Refining a nanobody against a Streptomyces macro domain protein

The target is the macro domain-containing protein in the sno 5' region of Streptomyces nogalater: MTTITLVQGDITRQHADALVNAANSSLLGGGGVDGAIHRRGGPAILAECRALRASRYGEGLPTGRAVATTAGDLDARWVIHTVGPVWSSTEDRSDLLASCYRESLRLAGELGARTVAFPALSTGVYRWPMGDAARIAVETVRTTPTAVEEVRFVLFDTHAYDTFARELGDAGHAGHAGHPG

The starting binder is a 124-residue nanobody: QWQLVESGGGLVQAGGSLRLSCTASGRTISTLNMGWYRQTAGNEREWVAYINVYDVTAYADSVKGRFTISRDNAKNTVYLQMNSLKPEDTAVYYCAAMEALGSQGLKPRYFDSWGQGTPVTVSS

Backbone model:
């Protein structure tokens, strides 16, 4: 049975078996969570990403897929890179966003990870509305069979945290860590 | 129980070179991810270089372009070639290994095995 927890904070400062990166298909870094992971985790993460781009992901990591690398100097055993869809008001890409969570959990289970920390995928420069992103994230994690024991959503700001808390329906989880309260 | 043994440290003038060796006994290195770390008195071990089982390498910014990590599976040895040495490279250098199928974090706590360390002194 997988426990879902919420933390407001910086995913690069978390201790977990796997940290999930909001990557782009190039795997070569970007802004937001991706930039922070590469900056704090150091150059080994990018070196392994480049090797993947030189081999089995020569055309990039497809949207909805996931791949693992070293966690570098992050306090984790692995980084799992996944590529979320860009928000579209005219095309429903929700299945691709759900696939990011499913594929990351499948891979985490294969690796033997017991704890996995996720950011709010697609909600930065990809502009997915936070409420819908939270609904998809929570629903997918709740319905995906996995050996992972804890899924931790690490939300950068109060708006994201409160949105995920409402989606969990969750006065008890809002009392975890005492933030924002 | 298997072991890592470093050798090749010593005293060298600034601008000089040294090659450190790390030989494993009791198992092969072909399934190990390996790294070099260094430590000065009163400080935590600092990551220097990394090589995985696919020969993907990475280096700390402070040594990139001057140091090269490599492996020789036939000799069961990982090397650190250190060129253009500076006084700030003075430290005890440690070899570390982890199972490639296990953890892939580079913080020292994620490594399964460590060598005893080999001192390197770079005089100005």
């Amino acid at each position: 049975m997988t426990t879902i927890t919420l933390v407001q904070g910086d995913i690069t400062r978390q201790h977990a078996d796997a940290l999930v990166n909001a990557a782009n298909s190039s795997l070569l870094g970007g802004g937001g969570v991706d930039g922070a992971i590469h900056r704090r985790g150091g150059p080994a993460i990018l070196a392994e990403c480049r090797a993947l781009r030189a081999s089995r992901y020569g055309e990039g990591l497809p949207t909805g897929r996931a791949v693992a690398t070293t966690a570098g100097d992050l306090d984790a055993r692995w980084v799992i890179h996944t590529v979320g869809p860009v928000w579209s008001s005219t095309e429903d890409r929700s299945d691709l966003l759900a696939s990011c969570y499913r594929e990351s959990l499948r891979l985490a289970g294969e690796l033997g990870a017991r704890t996995v920390a996720f950011p709010a995928l697609s909600t930065g420069v990809y502009r997915w509305p936070m409420g819908d992103a939270a609904r998809i994230a929570v629903e997918t994690v709740r319905t995906t069979p996995t050996a992972v024991e804890e899924v931790r959503f690490v939300l950068f700001d109060t708006h994201a945290y409160d949105t995920f808390a409402r989606e969990l329906g969750d006065a008890g989880h809002a009392g975890h860590a005492g933030h924002p309260g | 129980q298997w072991q890592l043994v470093e050798s090749g440290g010593g005293l060298v003038q600034a601008g000089g070179s040294l090659r450190l060796s790390c030989t494993a006994s009791g198992r092969t290195i072909s399934t190990l991810n390996m790294g070099w770390y260094r430590q000065t008195a009163g400080n935590e071990r600092e990551w220097v270089a990394y090589i995985n089982v696919y020969d993907v390498t990475a280096y700390a910014d402070s040594v990139k372009g001057r140091f090269t990590i490599s492996r020789d599976n036939a000799k069961n040895t990982v090397y650190l070639q250190m060129n253009s040495l500076k006084p700030e490279d003075t430290a005890v250098y440690y070899c570390a290994a982890m199972e490639a199928l296990g953890s892939q974090g580079l913080k020292p706590r994620y490594f399964d095995s460590w060598g005893q360390g080999t001192p390197v002194t770079v005089s100005s």

The site combines a target helix bearing P43, A44, A47 and E48 with the mostly loop stretch from T70 to W78 and nearby H15. The binder's framework W47 and CDR2 residues V56 and A58 rest on the helix, while its Y50 and N52 hydrogen-bond to target E48. CDR3 follows the loop, often pairing backbone with backbone. Numbering runs sequentially along each chain, with no antibody scheme. Every structure here comes from a model, and every effect on binding is computed from those structures rather than measured.

Round 1 changes binder N to R at position 52. Under this substitution, interaction with the target is predicted to be strongly disfavoured. N52 hydrogen-bonds to target E48, whereas the variant has no reliable placement on the target. Arginine complements glutamate in charge, but it may be too long for this spot. The starting sequence remains the working design.

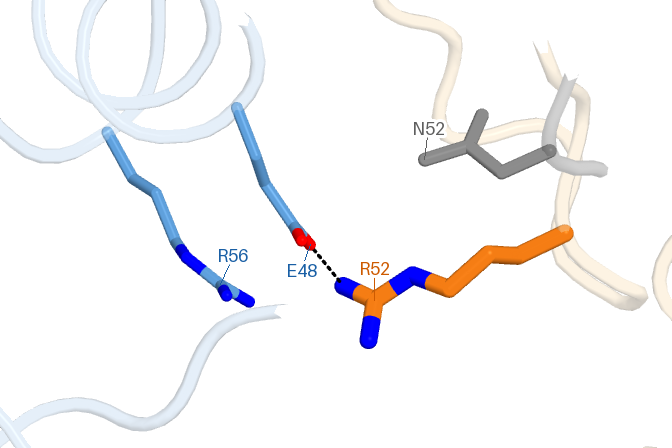
N to R at binder position 52, with the old side chain in gray, the new one in orange and target E48 and R56 in blue. Only one of the repeated predictions is pictured each time, with dashes for its possible hydrogen bonds; the discussion ignores those that don't recur across predictions.

Round 2 combines S to W at position 103, L to Y at 106 and R to Y at 109. With these, the binder's predicted hold loosens greatly. Originally S103 lies against target R77, L106 meets target G72, and R109 bonds to target H15 and D75. The variant's pose is uncertain, and the loss cannot be assigned to any one of the new aromatic rings.

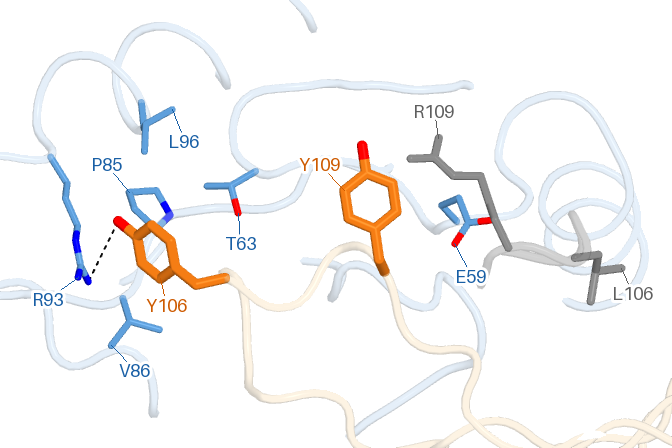
L to Y at 106 and R to Y at 109, binders superimposed, with target E59, P85, V86 and R93.

Round 3 changes K to R at position 107. All told, this variant is predicted to bind much more strongly. The lysine lies along target D73, L74 and D75, forming a salt bridge with D73 and a hydrogen bond to its backbone. Arginine keeps all of this and adds a salt bridge to D75, probably because its broad guanidinium group can span the neighbouring carboxylates. Binder G102 and Q104 also gain hydrogen bonds to target W78 and T70, respectively. This becomes the working design.

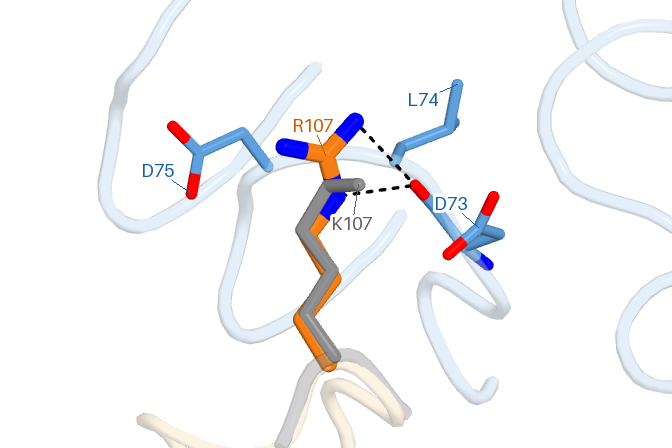
K to R at 107, with target D73, L74 and D75.

Round 4 changes V to T at position 53. If this goes ahead, the working design is expected to be roughly matched as a binder. Neither of these similarly shaped residues touches the target steadily, and binder Q104 loses its hydrogen bond to the target T70 backbone at no evident cost. V53 stays.

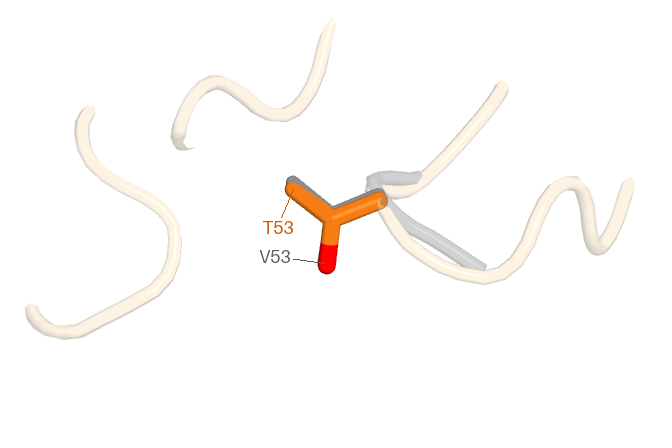
V to T at 53, with no target residue close enough to draw.

Round 5 brings Y to P at position 50, R to W at 107 and R to F at 109. Predicted binding afterwards is far weaker. The substitutions remove the group that hydrogen-bonds to target E48 and the charges that pair with target D73 and D75, and proline may also distort the binder's backbone. No dependable pose emerges, and the set is dropped.

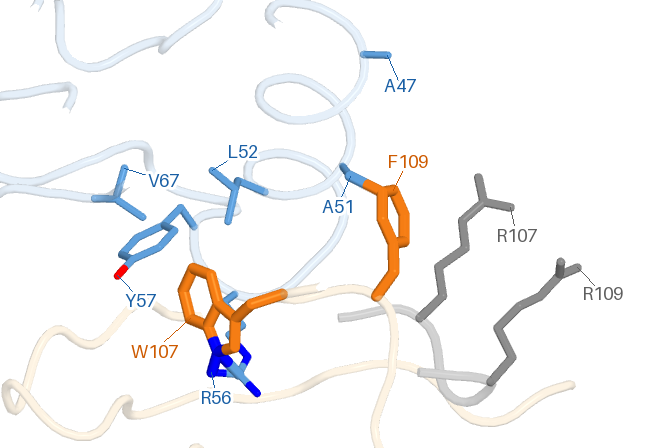
R to W at 107 and R to F at 109, binders superimposed, with target A51, L52, R56 and Y57.

Round 6 pairs N to R at position 52 with L to S at 106. Under this pair, the modelled interaction is heavily disfavoured. N52's bond to target E48 and L106's packing against target G72 give way to an uncertain placement. Since R52 alone is already damaging, this says little about serine at 106.

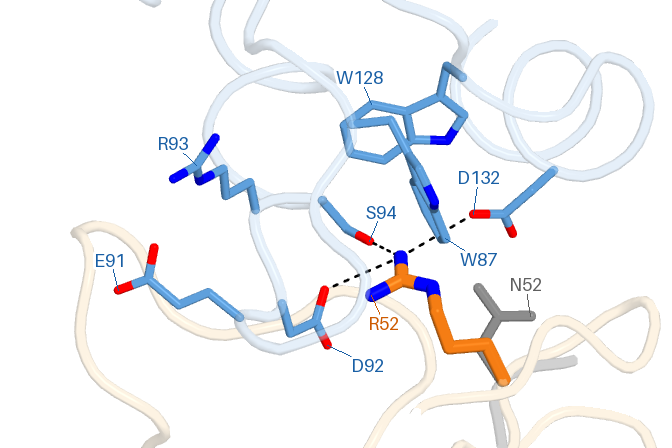
N to R at 52, binders superimposed, with target W87, E91, D92 and W128.

Round 7 makes N to H at position 52, S to Q at 103 and L to H at 106. With these, the computed grip on the target slackens sharply. The old residues meet target E48, R77 and G72, respectively, while the new ones cannot be placed with confidence. Crowding at 52 or 103 is plausible, but the effects are not separable.

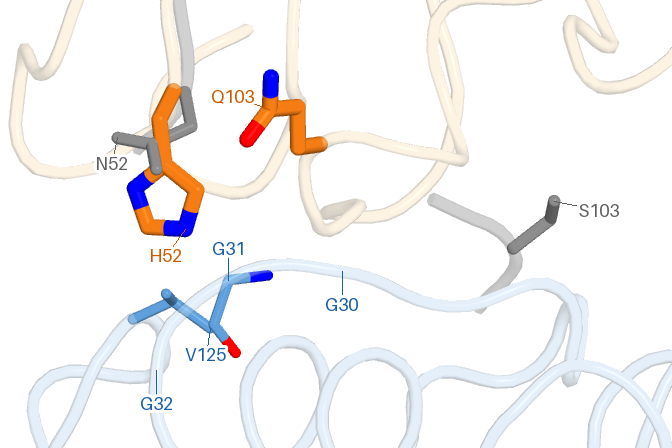
N to H at 52 and S to Q at 103, binders superimposed, with target G30, G31, G32 and V125.

Round 8 joins V to T at position 53 with Q to R at 104. Overall, the variant is predicted to bind slightly more strongly. T53 makes no steady contact. Like the glutamine, R104 rests against target T70 and W78 and uses its backbone to bond with T70, A71 and R77, though the side-chain bond to T70 is lost. Because T53 alone is neutral, arginine is the likelier contributor, perhaps through attraction to nearby target E48, but the contacts do not explain the gain. Both substitutions enter the working design.

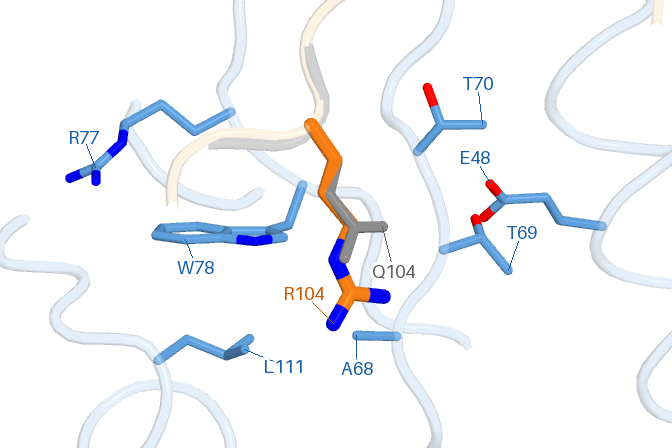
Q to R at 104, with target E48, T69, T70, R77 and W78.

Round 9 tries S to Y at position 103 with R to Q at 104. If these go ahead, the working design is expected to remain by far the better binder. S103's contact with target R77 and the backbone bonds at 104 are no longer reliably modelled. Glutamine is tolerated at 104 in earlier designs, so suspicion falls on the tyrosine.

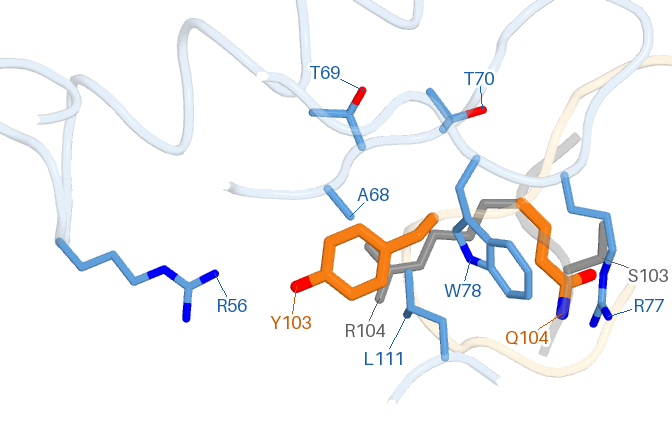
R to Q at 104 and S to Y at 103, with target T69, T70, R77 and W78.

Round 10 changes only S to W at position 103. Computed binding after this substitution is much weaker. Serine fits against target R77, whereas tryptophan leaves the binder without a convincing pose. Every larger residue tried here accompanies a steep loss, which suggests that space is limited. S103 stays.

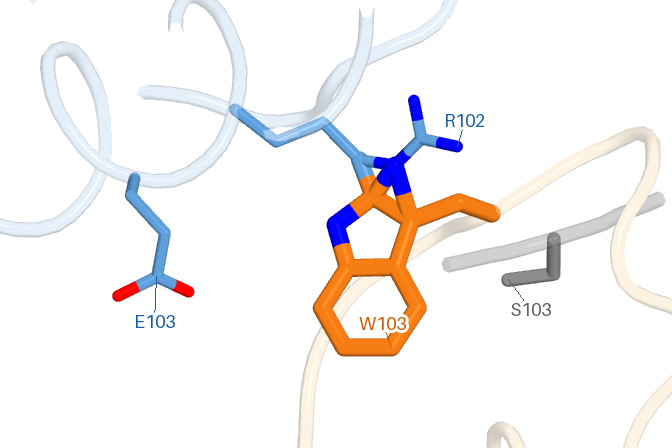
S to W at 103, binders superimposed, with target R102 and E103.

Round 11 changes L to Y at position 32, in CDR1. Under this substitution, the predicted interaction is essentially unaffected. Neither residue has a lasting target contact. Small shifts occur elsewhere, including the backbone bond of binder G102 moving from target W78 to R77, with no net benefit. The working design is unchanged.

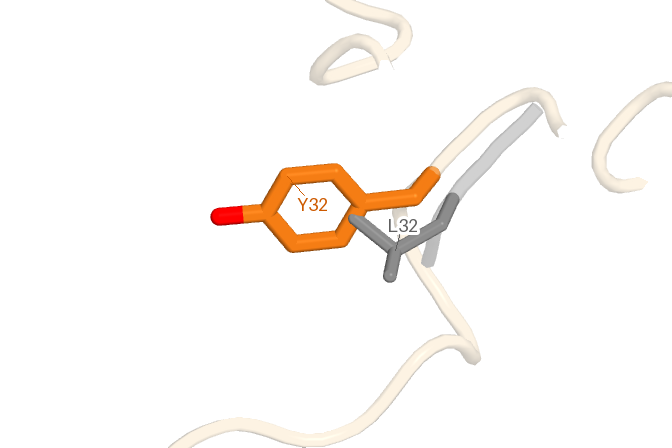
L to Y at 32, with no target residue near enough to show.

Round 12 makes R to N at position 104 and G to T at 105. With these, the binder's modelled hold is about the same. N104 keeps its backbone bonds and hydrogen-bonds through its side chain to target E48 and T70, but no longer rests on W78. T105 trades glycine's backbone pairing with target R77 for packing there and side-chain bonds to the target backbone at G72 and A76. Binder R107 also loses its salt bridge to target D73. Gains and losses appear to cancel, and the pair is not kept.

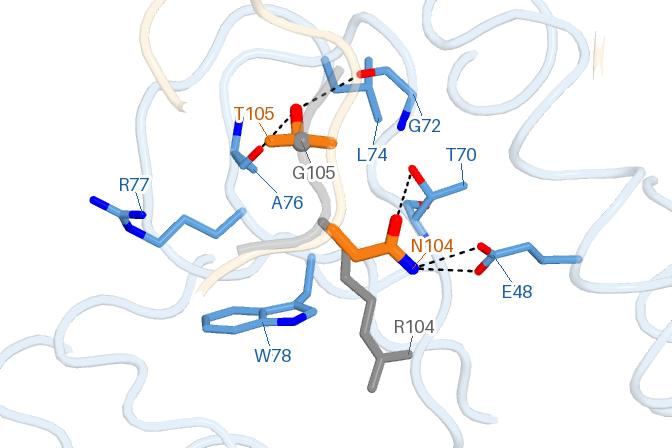
R to N at 104 and G to T at 105, with target E48, T70, G72, A76 and R77.

Round 13 combines L to Y at position 32, D to G at 55 and M to Q at 98. Taken together, these are predicted to make binding slightly stronger. None of the positions contacts the target steadily, before or after, so the effect is presumably indirect and cannot be credited to one substitution. Binder R104 now touches target T69 and forms a salt bridge with E48, while binder Y110 gains a hydrogen bond to target H15. All three substitutions are carried forward.

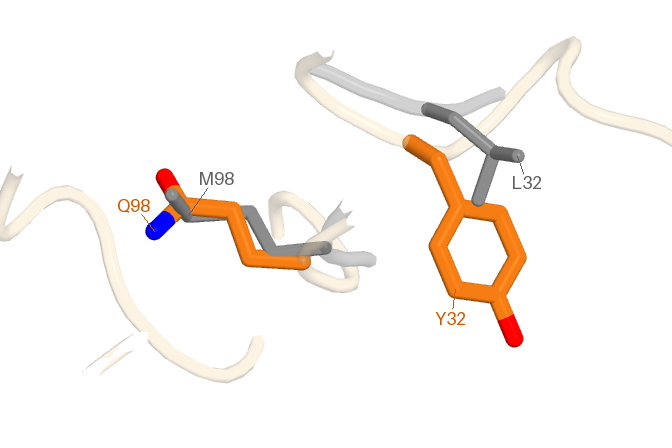
L to Y at 32 and M to Q at 98, with no target residue within drawing range.

Round 14 makes Q to M at position 98, R to Q at 104 and R to K at 107. If these go ahead, the working design is predicted to outperform the variant by a wide margin. Position 98 still makes no steady contact. Q104 lacks the salt bridge to target E48 and the packing on T69, while K107 loses target L74 and the salt bridge to D75. Round 3 suggests that position 107 accounts for much of the drop.

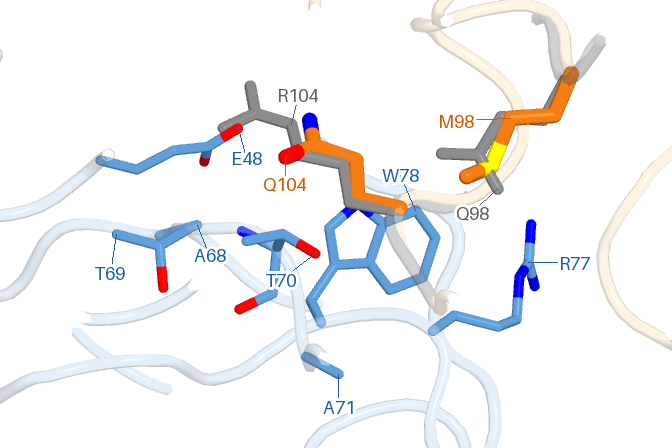
R to Q at 104 and Q to M at 98, with target E48, T69, T70 and W78.

Round 15 brings Y to T at position 59, L to W at 101 and R to H at 107. Binding afterwards is expected to be far weaker. Y59 only grazes target P43, and L101 brushes target W78 and L111, whereas R107 is closely engaged with target D73 and D75. Losing its charge probably matters, though the variant's pose is too uncertain to show it.

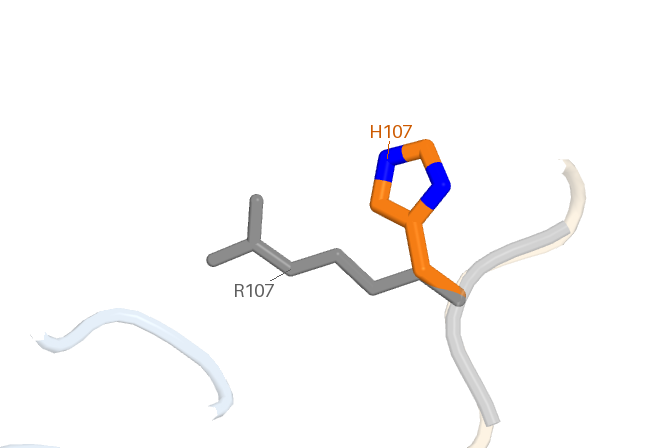
R to H at 107, binders superimposed, with no target residue close enough to draw.

Round 16 makes T to W at position 57, A to F at 58 and G to D at 105. Under this set, the computed interaction is strongly disfavoured. Beforehand, T57 skims target A47, A58 sits on target A44 and G105 pairs with the target R77 backbone. The binder now adopts a different pose, with W57 on target G178 and H179, F58 on target W87, S89 and D92, and D105 lacking a steady partner. The original site may not accommodate the added bulk or charge, and the set is discarded.

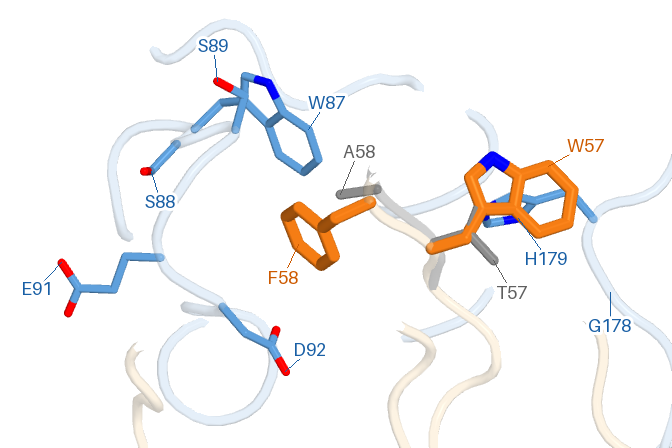
A to F at 58 and T to W at 57, binders superimposed, with target W87, S89, D92, G178 and H179.

Round 17 combines A to Y at position 58, R to L at 107 and Y to G at 110. With these, the predicted hold loosens severely. A large ring replaces the methyl group facing target A44, leucine cannot form R107's salt bridges, and glycine removes the side chain that engages target H15, D75, A76 and R77. Any of these could explain why no trustworthy pose is found.

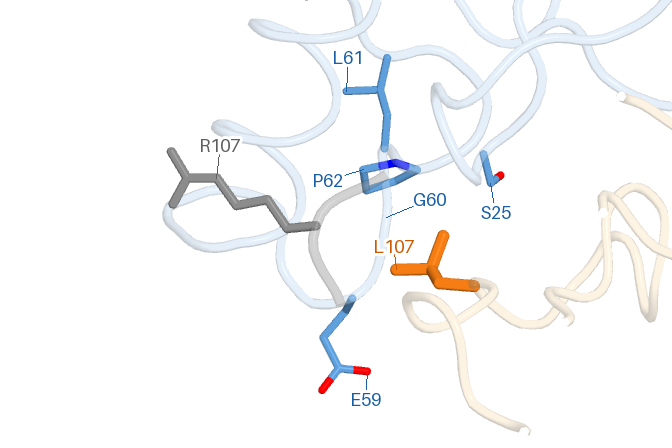
R to L at 107, binders superimposed, with target S25, E59, L61 and P62.

Round 18 changes only R to H at position 107. All told, this variant is predicted to bind more weakly. Where arginine bridges target D73 and D75, histidine makes only glancing contact with G72, L74 and D75, probably because it is shorter and mostly uncharged. Binder R104 also loses its salt bridge to target E48. R107 stays.

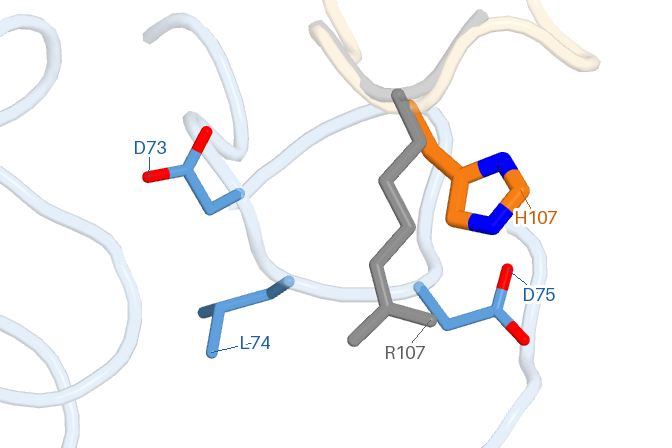
R to H at 107, with target D73, L74 and D75.

The best design is the one from round 13, with a confidently modelled interface and predicted binding far stronger than at the start. It carries Y32, T53, G55, Q98, R104 and R107: QWQLVESGGGLVQAGGSLRLSCTASGRTISTYNMGWYRQTAGNEREWVAYINTYGVTAYADSVKGRFTISRDNAKNTVYLQMNSLKPEDTAVYYCAAQEALGSRGLRPRYFDSWGQGTPVTVSS

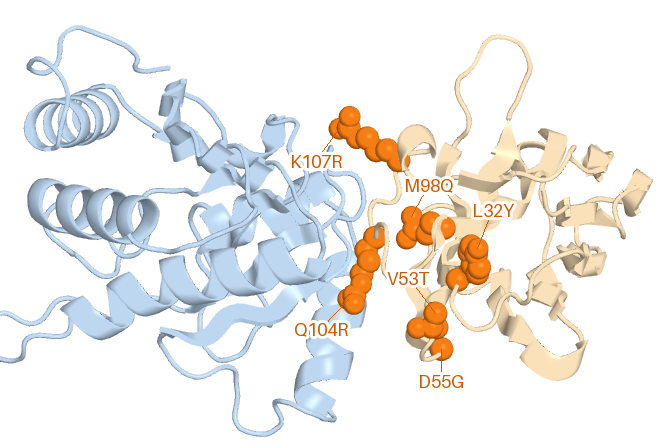
The whole final complex, with the target in pale blue, the binder in pale orange and side chains that differ from the start as orange spheres.

For this target, the predictions favour a CDR3 that pairs its backbone at positions 104 to 106 with target A71, G72 and R77 and brings positive charge to target D73 and D75. The clearest preference is arginine at binder position 107, where lysine and histidine both fall short. Binder R109 and Y110 add a salt bridge, hydrogen bonds and aromatic packing around target D75, although neither is tested alone. Position 104 accepts several polar residues, with perhaps a small edge for arginine. Against the target helix, the favoured designs keep binder W47, V56 and A58 for nonpolar packing, and Y50 and N52 as hydrogen-bond partners for target E48.

The predictions argue against arginine at binder position 52, bulk in place of serine at 103, and loss of the charge at 107. Aromatic residues at 58 and replacements for L106 also fare poorly, but appear only in combinations, so those warnings are less certain. Substitutions confined to positions off the interface offer slight predicted gains at most.